Side-chain swaps in an antibody against a Chitinophaga Hsp90 ATPase activator-like protein

The target is an Activator of Hsp90 ATPase-like protein from Chitinophaga, or possibly one domain of it.

Target sequence: MEGLDEPFMLKFEYKEKPHILEVRPWIQQYKISYKVTVEECEITFEEDEEGQLRAIGDKHVHAGHTVDPQLLQDIARRIQETVNGQ

The binder is an antibody Fv, which starts as: VH: QVQLVESGGGVVRPGRSLRLSCAASGFTSSRDLGNWVRQAPGKGLEWVAYINYDGSDKYYRDSVKGRFTISRDDSKNTLYLQMNSLRTEDTAVYYCARRLIKYDRRGRIIGVMEVWGLGTTVTVSS VL: DIVMTQSPLSLSVTPGEPASISCRSSQSVVFSNGYNALDWYLQKPGHSPQLLIYLASNRYSGVPDRFSGSGSGTEYTLKISRVEAEDVGVYYCMQAYDNRNTFGQGTKLEIK

Modelled complex:
């Protein structure tokens, strides 16, 4: 319970490109969201009905640039593993 | 045992200011959420303002936005409502409510603790 | 703002009989993870409001099991299986979806 709002780092490779990302938990009434800047896009992750994190939010700030959906799924999985203590 | 004590209510003329305080004893979590809720005489409950656990998010009902400010001082375990430019329609009993949401390690909600104060009366009249 | 509409606004019940109060929201108050952000409160005469049900169906600590909540989306129901004298007061639903916590108008419950 304590530390649920503490930022943490993800370090991994995706398609042979290294990523070092800060995950910032955001605790609000009745929900926790995770904010991550990926390729200069701010992405918010929240749980779906099955307990899986999914990227949500507005991606329009990037003038035609879209983050690879599979990368976002990989990030979501890694956040989930860190929060669950994997 | 958790207790909330509101203070700062009173009778004032329109346009004046009051500062409401809500001091908690026994409520030691730094992760509680704060709300002010008011009730005009003979009327229902009306939400006024919200502040999250670290003070980074604040929300107000539209009719008080720009006039009221919610804040917290965790060193004093106290929630505040600064009320400026008071109007007759602000007349109400003001309740402080504090909520701690309990999360498991996965961020799932496993419980809620919520405490309300007894209310403090604000009367705005000419 | 999300408008919460309660029905009925007044209810007179014989002790021991059931009571049912409905609450409708102007838009869905369900988070992406399926949580229904709808809470129920009771304000007994002369008292501060007290939480009864959170997230539509979870009884708050110390609330008797004759109180139950259900619903999803935009329609929610509070049920009291057997009304007792101590249940008199005004019942409110409140949405906790957007941190602007709007309440319904209230339902006054009285004993016949």
């Amino acid at each position: 319970m304590e530390g649920l709002d503490e930022p943490f780092m993800l370090k991994f490779e995706y398609k042979e490109k290294p990523h070092i990302l800060e995950v910032r938990p955001w605790i609000q009434q009745y929900k926790i969201s995770y904010k991550v800047t990926v390729e200069e896009c701010e992405i918010t992750f929240e749980e779906d009905e099955e307990g899986q994190l999914r990227a949500i939010g507005d991606k329009h700030v990037h003038a035609g640039h879209t983050v690879d959906p599979q990368l976002l799924q990989d990030i979501a999985r890694r956040i989930q593993e860190t929060v669950n203590g994997q | 045992q958790v207790q909330l004590v509101e203070s700062g209510g009173g009778v004032v003329r329109p346009g004046r200011s009051l500062r409401l305080s809500c001091a908690a004893s026994g409520f030691t979590s730094s992760r509680d959420l704060g709300n002010w809720v008011r009730q005009a005489p003979g009327k229902g409950l009306e939400w006024v303002a919200y502040i999250n656990y670290d003070g980074s998010d604040k929300y107000y009902r539209d009719s008080v936005k720009g006039r009221f400010t919610i804040s917290r001082d965790d060193s004093k375990n106290t929630l505040y409502l600064q009320m400026n430019s008071l109007r007759t329609e602000d007349t109400a009993v003001y309740y402080c409510a504090r909520r701690l949401i309990k999360y498991d390690r996965r961020g799932r909600i496993i419980g809620v603790m919520e405490v309300w104060g007894l209310g403090t009366t604000v009367t705005v009249s000419s | 703002d999300i408008v919460m509409t309660q029905s009925p606004l007044s209810l007179s019940v014989t002790p021991g009989e059931p009571a049912s109060i409905s609450c409708r929201s102007s838009q869905s108050v369900v988070f992406s993870n399926g949580y229904n952000a709808l809470d129920w409160y009771l304000q007994k005469p002369g008292h501060s409001p007290q939480l009864l049900i959170y997230l539509a169906s979870n009884r708050y600590s110390g609330v008797p099991d004759r109180f139950s909540g259900s619903g999803s989306g935009t329609e929610y129901t509070l049920k009291i299986s057997r009304v007792e004298a101590e249940d008199v007061g005004v019942y409110y639903c409140m949405q906790a979806y957007d941190n602007r916590n709007t309440f319904g108008q209230g339902t006054k419950l009285e004993i016949k």

The site centers on target Trp26 through Ile32, where two strand segments flank a loop bearing Gln29 and Tyr30. It extends to target Leu4 and Asp5 and to the acidic stretch from Glu46 to Glu49.

Antibody residues are marked HC for the heavy chain or LC for the light, and are numbered sequentially along each chain. Every structure here, like every gain, loss or tie, is a computational estimate and not a measurement. Each round alters the current lead, the best design so far.

In round 1, HC I110L/LC N33H is predicted to be neutral for binding, and the starting design remains the lead. HC position 110 makes no lasting target contact with either side chain, and LC His33 rests against target Glu47 as the asparagine does. HC Tyr103 picks up contact with target Met1 and a hydrogen bond to the Gln29 backbone, without evident benefit.

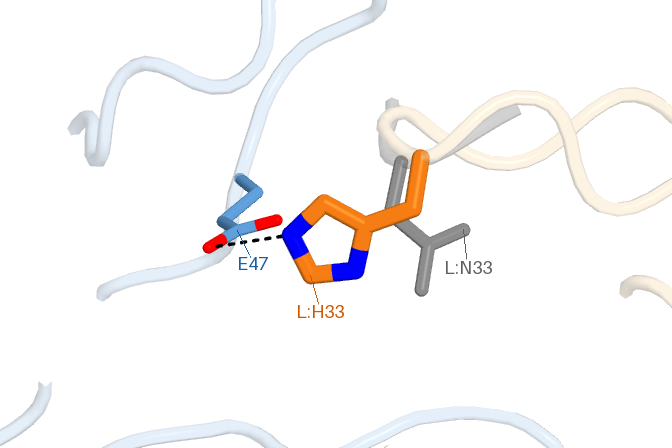
LC N33H beside target Glu47, with the old binder laid onto the new pose and, as in all close-ups, the old side chain gray, the new one orange and target residues blue. In every panel, a dashed line is a polar contact in that particular model; some don't hold up in repeat predictions, and the text doesn't count them.

Round 2 sets HC I101V against the current lead, and its computed binding is indistinguishable, so the swap is dropped. In CDR-H3, HC Ile101 touches target Gln29 and Tyr30. Valine, one carbon smaller, keeps only Tyr30, while HC Tyr103 gains a hydrogen bond to the target Lys31 backbone. A little trimming seems tolerable here.

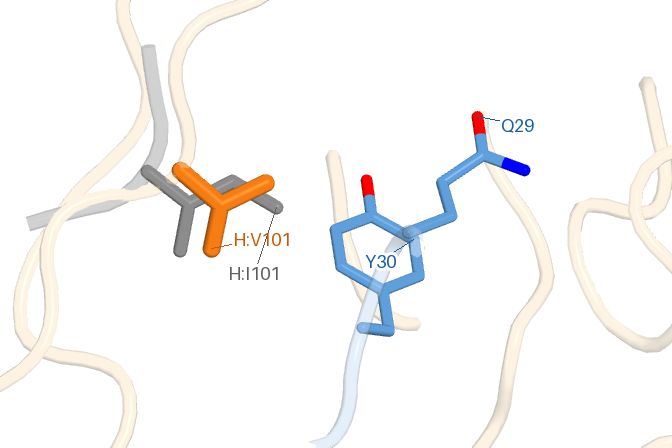
HC I101V with target Gln29 and Tyr30.

As I read the prediction for round 3, HC R99N/Y103I is a loss for binding. In the lead's CDR-H3, HC Arg99 hydrogen-bonds to target Gln29 and Tyr30, while HC Tyr103 lies against target Leu4, Ile27 and Ile32 and bonds to the Gln28 backbone. The variant cannot be placed reliably. Both replacements are shorter and may lack reach, but their effects cannot be separated.

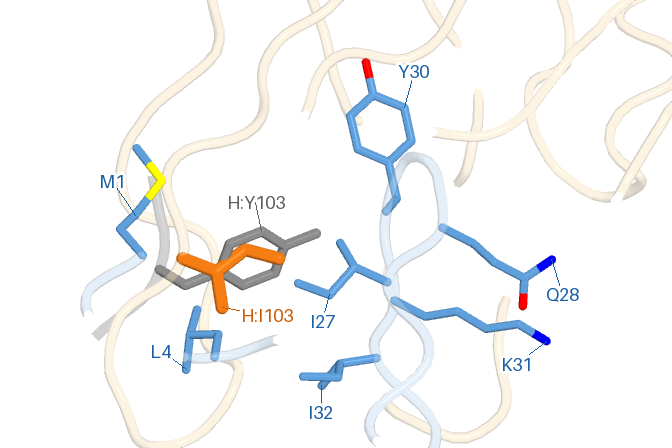
HC Y103I among target residues including Leu4, Ile27, Gln28 and Ile32.

With HC Y53F in round 4, modelled binding comes out about equal to that of the lead, which stays. This CDR-H2 ring keeps its contact with target Ile27 and trades Asp5 for Trp26. HC Ser56 also meets target Trp26, and HC Ile110 meets target Met1. The hydroxyl appears dispensable in this setting.

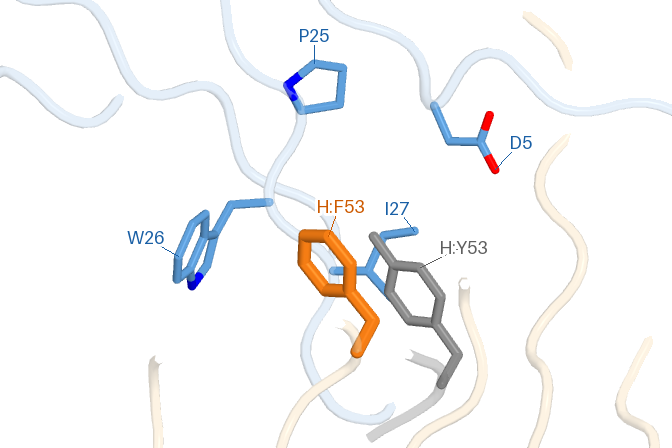
HC Y53F with target Asp5, Pro25, Trp26 and Ile27.

In round 5, LC F31Q/D39Y is predicted to be unfavorable for binding. Both CDR-L1 positions normally engage target Tyr30: LC Phe31 lies against it and target Lys31, and LC Asp39 touches and hydrogen-bonds to it. No dependable pose emerges. Removing one ring may cost nonpolar contact, while adding another may crowd the target tyrosine.

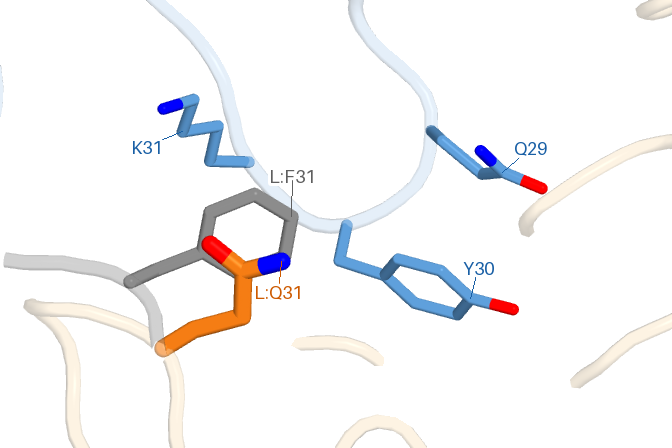
LC F31Q with target Gln29, Tyr30 and Lys31.

Round 6 compares HC D57R with the current lead and finds its computed binding inferior. HC Asp57, in CDR-H2, sits against target Trp26 and hydrogen-bonds to it. The arginine's placement is uncertain, but a carboxylate can accept a bond from the tryptophan NH, and a long, positive donor is probably a poor substitute.

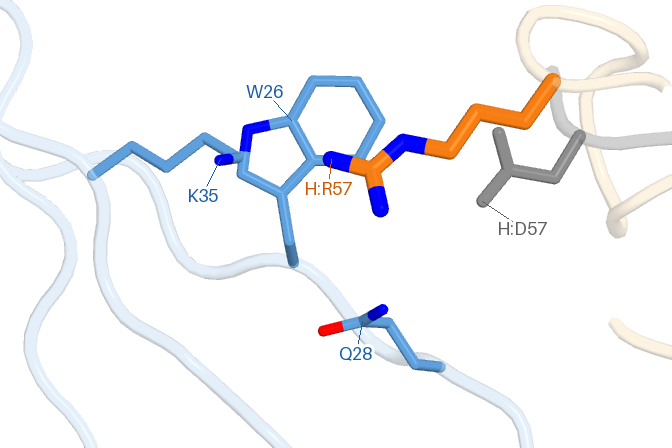
HC D57R with target Trp26, Gln28 and Lys35.

To my eye, HC R106Y in round 7 is a non-event for predicted binding, and it is not kept. HC Arg106 in CDR-H3 only grazes target Glu47, Val83 and Asn84, and tyrosine just brushes Asn84. HC Tyr103 gains a hydrogen bond to the target Lys31 backbone. So little response to such different chemistry suggests a peripheral position.

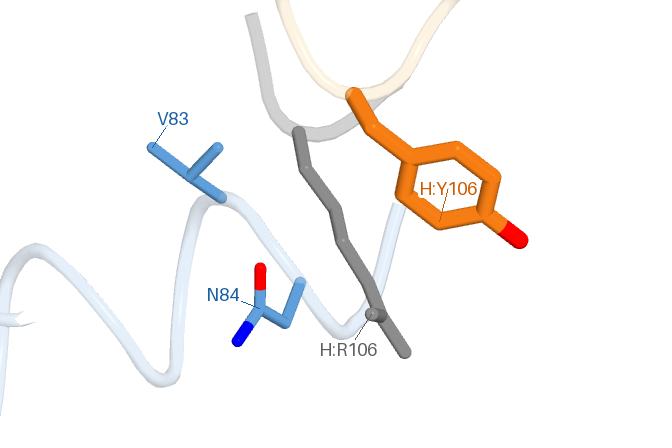
HC R106Y with target Val83 and Asn84.

With HC L33V/LC N101R in round 8, expected binding comes out weaker than the lead's. The original residues share target Gln29, which HC Leu33 in CDR-H1 touches and LC Asn101 in CDR-L3 hydrogen-bonds. The new arrangement is unresolved. Valine may fall short of the glutamine, arginine may be too large beside it, or both.

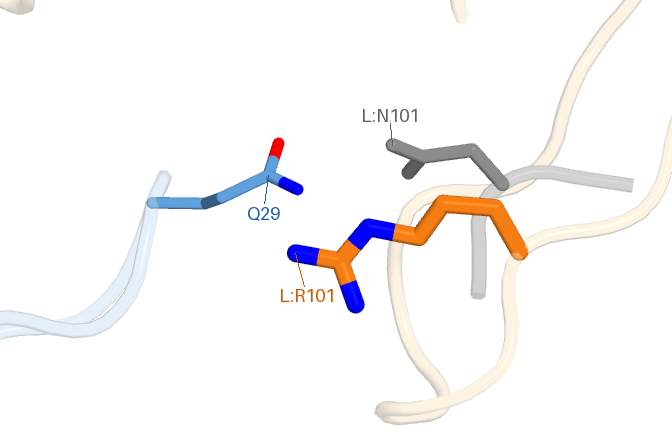
LC N101R with target Gln29.

In round 9, LC L55H is computed to be unfavorable for binding. LC Leu55, in CDR-L2, offers target Tyr30 a nonpolar surface. Histidine is flatter and more polar and plausibly supports that ring less well, although there is no trustworthy structure to confirm it.

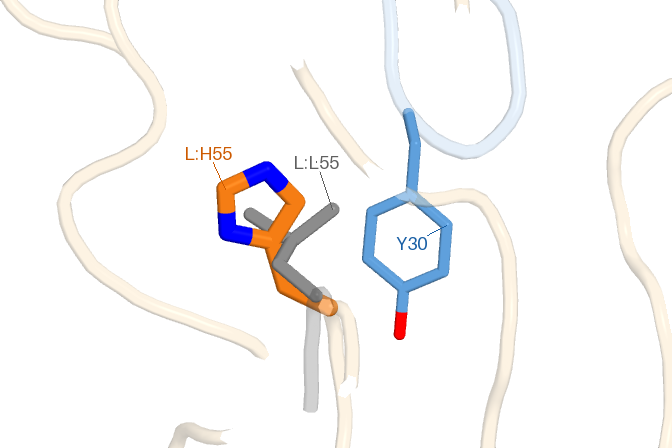
LC L55H with target Tyr30.

Round 10 sets HC I101W against the current lead, and its predicted binding is inferior. Isoleucine fits against target Gln29 and Tyr30, whereas the tryptophan variant finds no convincing pose. Since valine is tolerated, the likely problem is too much bulk in a confined space.

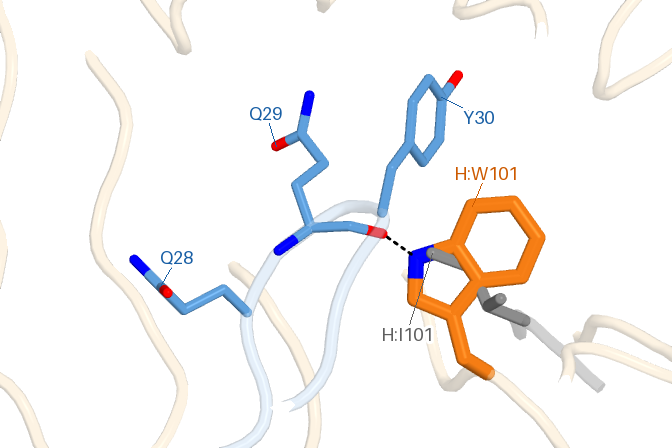
HC I101W with target Gln28, Gln29 and Tyr30.

I read LC N33D in round 11 as a loss for modelled binding. LC Asn33 in CDR-L1 lies against target Glu47, within the acidic stretch. Aspartate's contacts are uncertain, but it adds a negative charge with almost no change in shape. Repulsion would explain why it fares badly where the largely neutral histidine is tolerated.

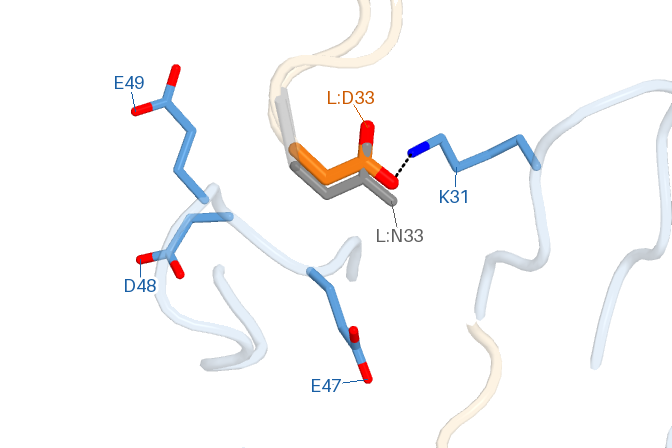
LC N33D with target Lys31, Glu47, Asp48 and Glu49.

With HC R99M/LC F31D in round 12, predicted binding comes out weaker than for the lead, still the starting design. The pair removes both the arginine that bonds to target Gln29 and Tyr30 and the ring that covers target Tyr30 and Lys31. With no reliable pose, this round alone cannot assign the blame.

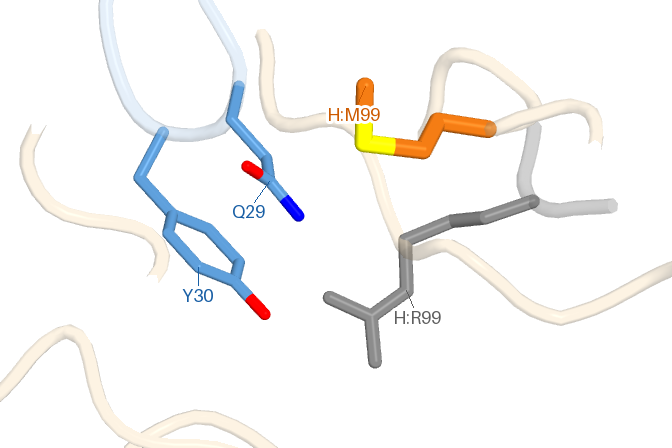
HC R99M with target Gln29 and Tyr30.

In round 13, HC R99M alone is predicted to be favorable for binding, and it becomes the current lead. Methionine gives up arginine's hydrogen bonds to target Gln29 and Tyr30 and nestles against Tyr30 instead. Elsewhere, HC Asn52 gains a hydrogen bond to the target Ile27 backbone, and HC Arg31 and HC Tyr103 reach target Met1.

Burying a charge means stripping away its water, a cost that hydrogen bonds do not always repay, so a flexible nonpolar chain may suit this spot better. The result also points to LC F31D as the liability in round 12.

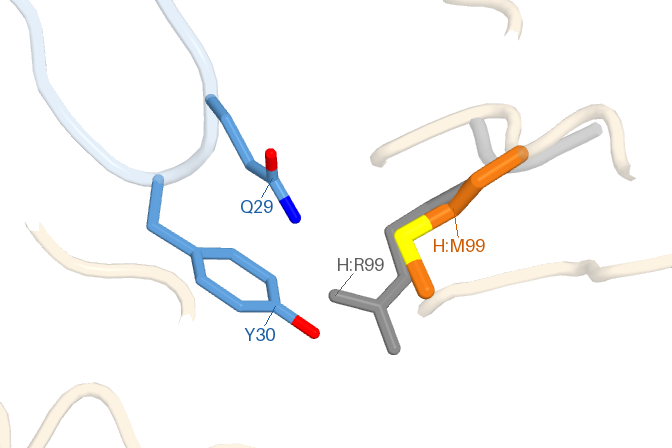
HC R99M beside target Gln29 and Tyr30.

Round 14 compares LC D39G/N99Y with the new lead and finds its computed binding far inferior. Glycine deletes the side chain that touches and hydrogen-bonds to target Tyr30, and may loosen the backbone. LC Asn99 in CDR-L3 only skims target Gln28 and Gln29, where tyrosine might not fit. The complex is too uncertain to distinguish these explanations.

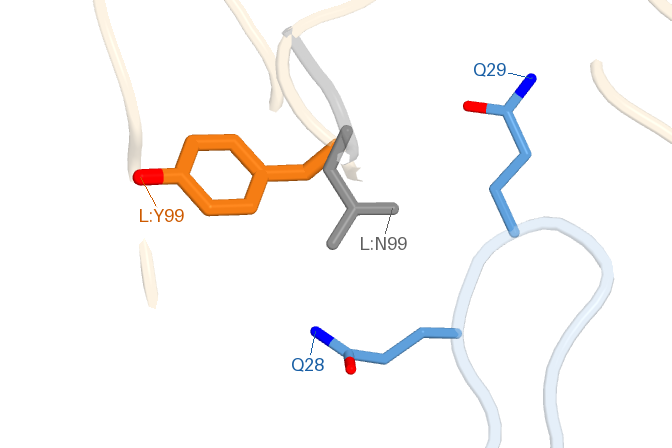
LC N99Y with target Gln28 and Gln29, the variant laid onto the earlier design's pose.

The way I see it, HC I109Y/LC N99D in round 15 is a large loss for predicted binding. HC Ile109 in CDR-H3 leans on target Tyr30, while LC Asn99 makes only glancing contact. No credible pose results, though crowding at Tyr30 or the added charge could be responsible. This round and the previous one both change LC Asn99, so it may matter more than its contacts suggest.

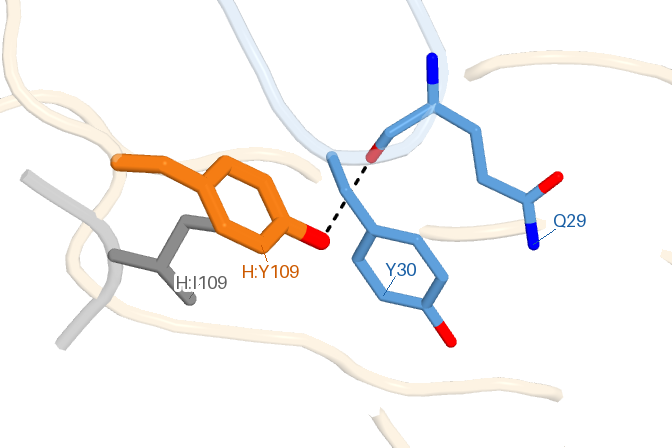
HC I109Y with target Gln29 and Tyr30.

With HC Y103R/M113K in round 16, modelled binding comes out stronger, and both swaps join HC R99M in the current lead. Beforehand, HC Tyr103 touches target Met1, Leu4, Ile27 and Ile32. Arginine keeps Leu4 and Ile32 and hydrogen-bonds to the target Gln29 backbone, while HC Arg31 loses target Met1.

Arginine's long stem can lie along nonpolar residues while its tip donates a bond, which may suit this patch. HC position 113 has no persistent target contact before or after, but it could influence CDR-H3 indirectly, so the credit belongs to the pair.

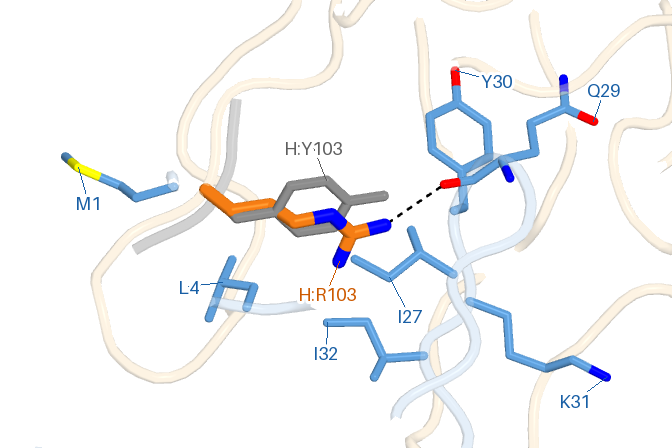
HC Y103R among target residues including Met1, Leu4, Ile27, Gln29 and Ile32.

In round 17, HC S30T/LC F31D is predicted to be strongly unfavorable for binding. HC position 30 in CDR-H1 has no settled target contact either way. LC Asp31 hardly reaches target Tyr30 and Lys31, which phenylalanine covers. Its neighbors suffer too: LC Ser32 gains contact with target Glu46 but loses its hydrogen bonds to the Glu47 and Glu49 backbones, and LC Asn33 loses target Glu47. As in round 12, LC F31D is the likely cause, removing a ring and adding negative charge near an acidic surface, though it is never tested alone.

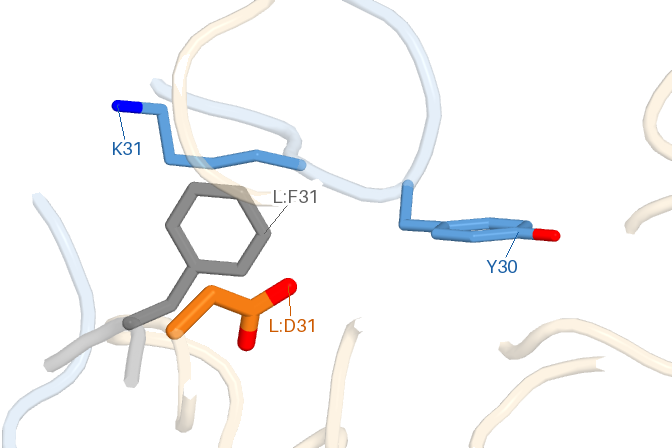
LC F31D with target Tyr30 and Lys31.

The best design overall is the round 16 lead, carrying HC R99M/Y103R/M113K and an unchanged LC. It is predicted to bind far better than the start, with moderate confidence in the modelled interface.

Final sequence: VH: QVQLVESGGGVVRPGRSLRLSCAASGFTSSRDLGNWVRQAPGKGLEWVAYINYDGSDKYYRDSVKGRFTISRDDSKNTLYLQMNSLRTEDTAVYYCARMLIKRDRRGRIIGVKEVWGLGTTVTVSS VL: DIVMTQSPLSLSVTPGEPASISCRSSQSVVFSNGYNALDWYLQKPGHSPQLLIYLASNRYSGVPDRFSGSGSGTEYTLKISRVEAEDVGVYYCMQAYDNRNTFGQGTKLEIK

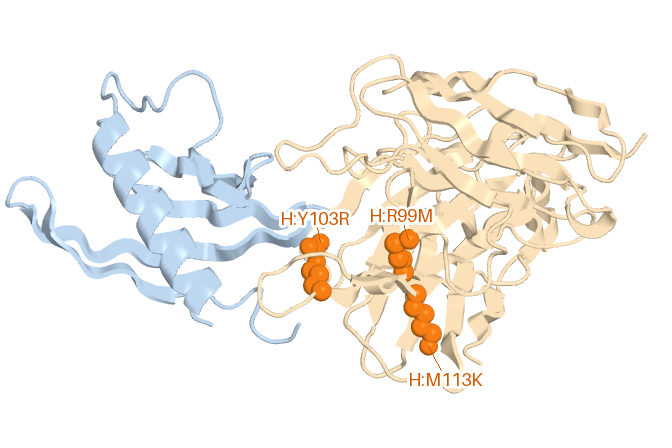
The whole final complex, with the target pale blue, the binder pale orange and the side chains changed by HC R99M/Y103R/M113K as orange spheres.

The predictions favor a snug, mostly nonpolar enclosure for target Tyr30, built from HC Met99, Ile101 and Ile109 and LC Phe31, Leu55 and Ala96, with LC Asp39 supplying a hydrogen bond. Methionine at HC 99 is the one gain traced to a single swap. Target Gln29 is held by HC Leu33, Tyr50 and Ile101. At HC 103, the favored choice is arginine, tested together with HC Lys113, which spans target Leu4, Ile32 and the Gln29 backbone. Around this core, the models support an acceptor at HC 57 for target Trp26 and neutral polar residues at LC 32 and 33 along the acidic stretch. They also retain a salt bridge from HC Arg31 to target Asp5, which no swap tests.

The predictions argue against negative charge at LC 33 and probably LC 31, arginine at HC 57, histidine at LC 55 and a bulky ring at HC 101. LC Asp39, LC Asn99, LC Asn101, HC Leu33 and HC Ile109 look safest left alone, although that evidence comes only from paired swaps.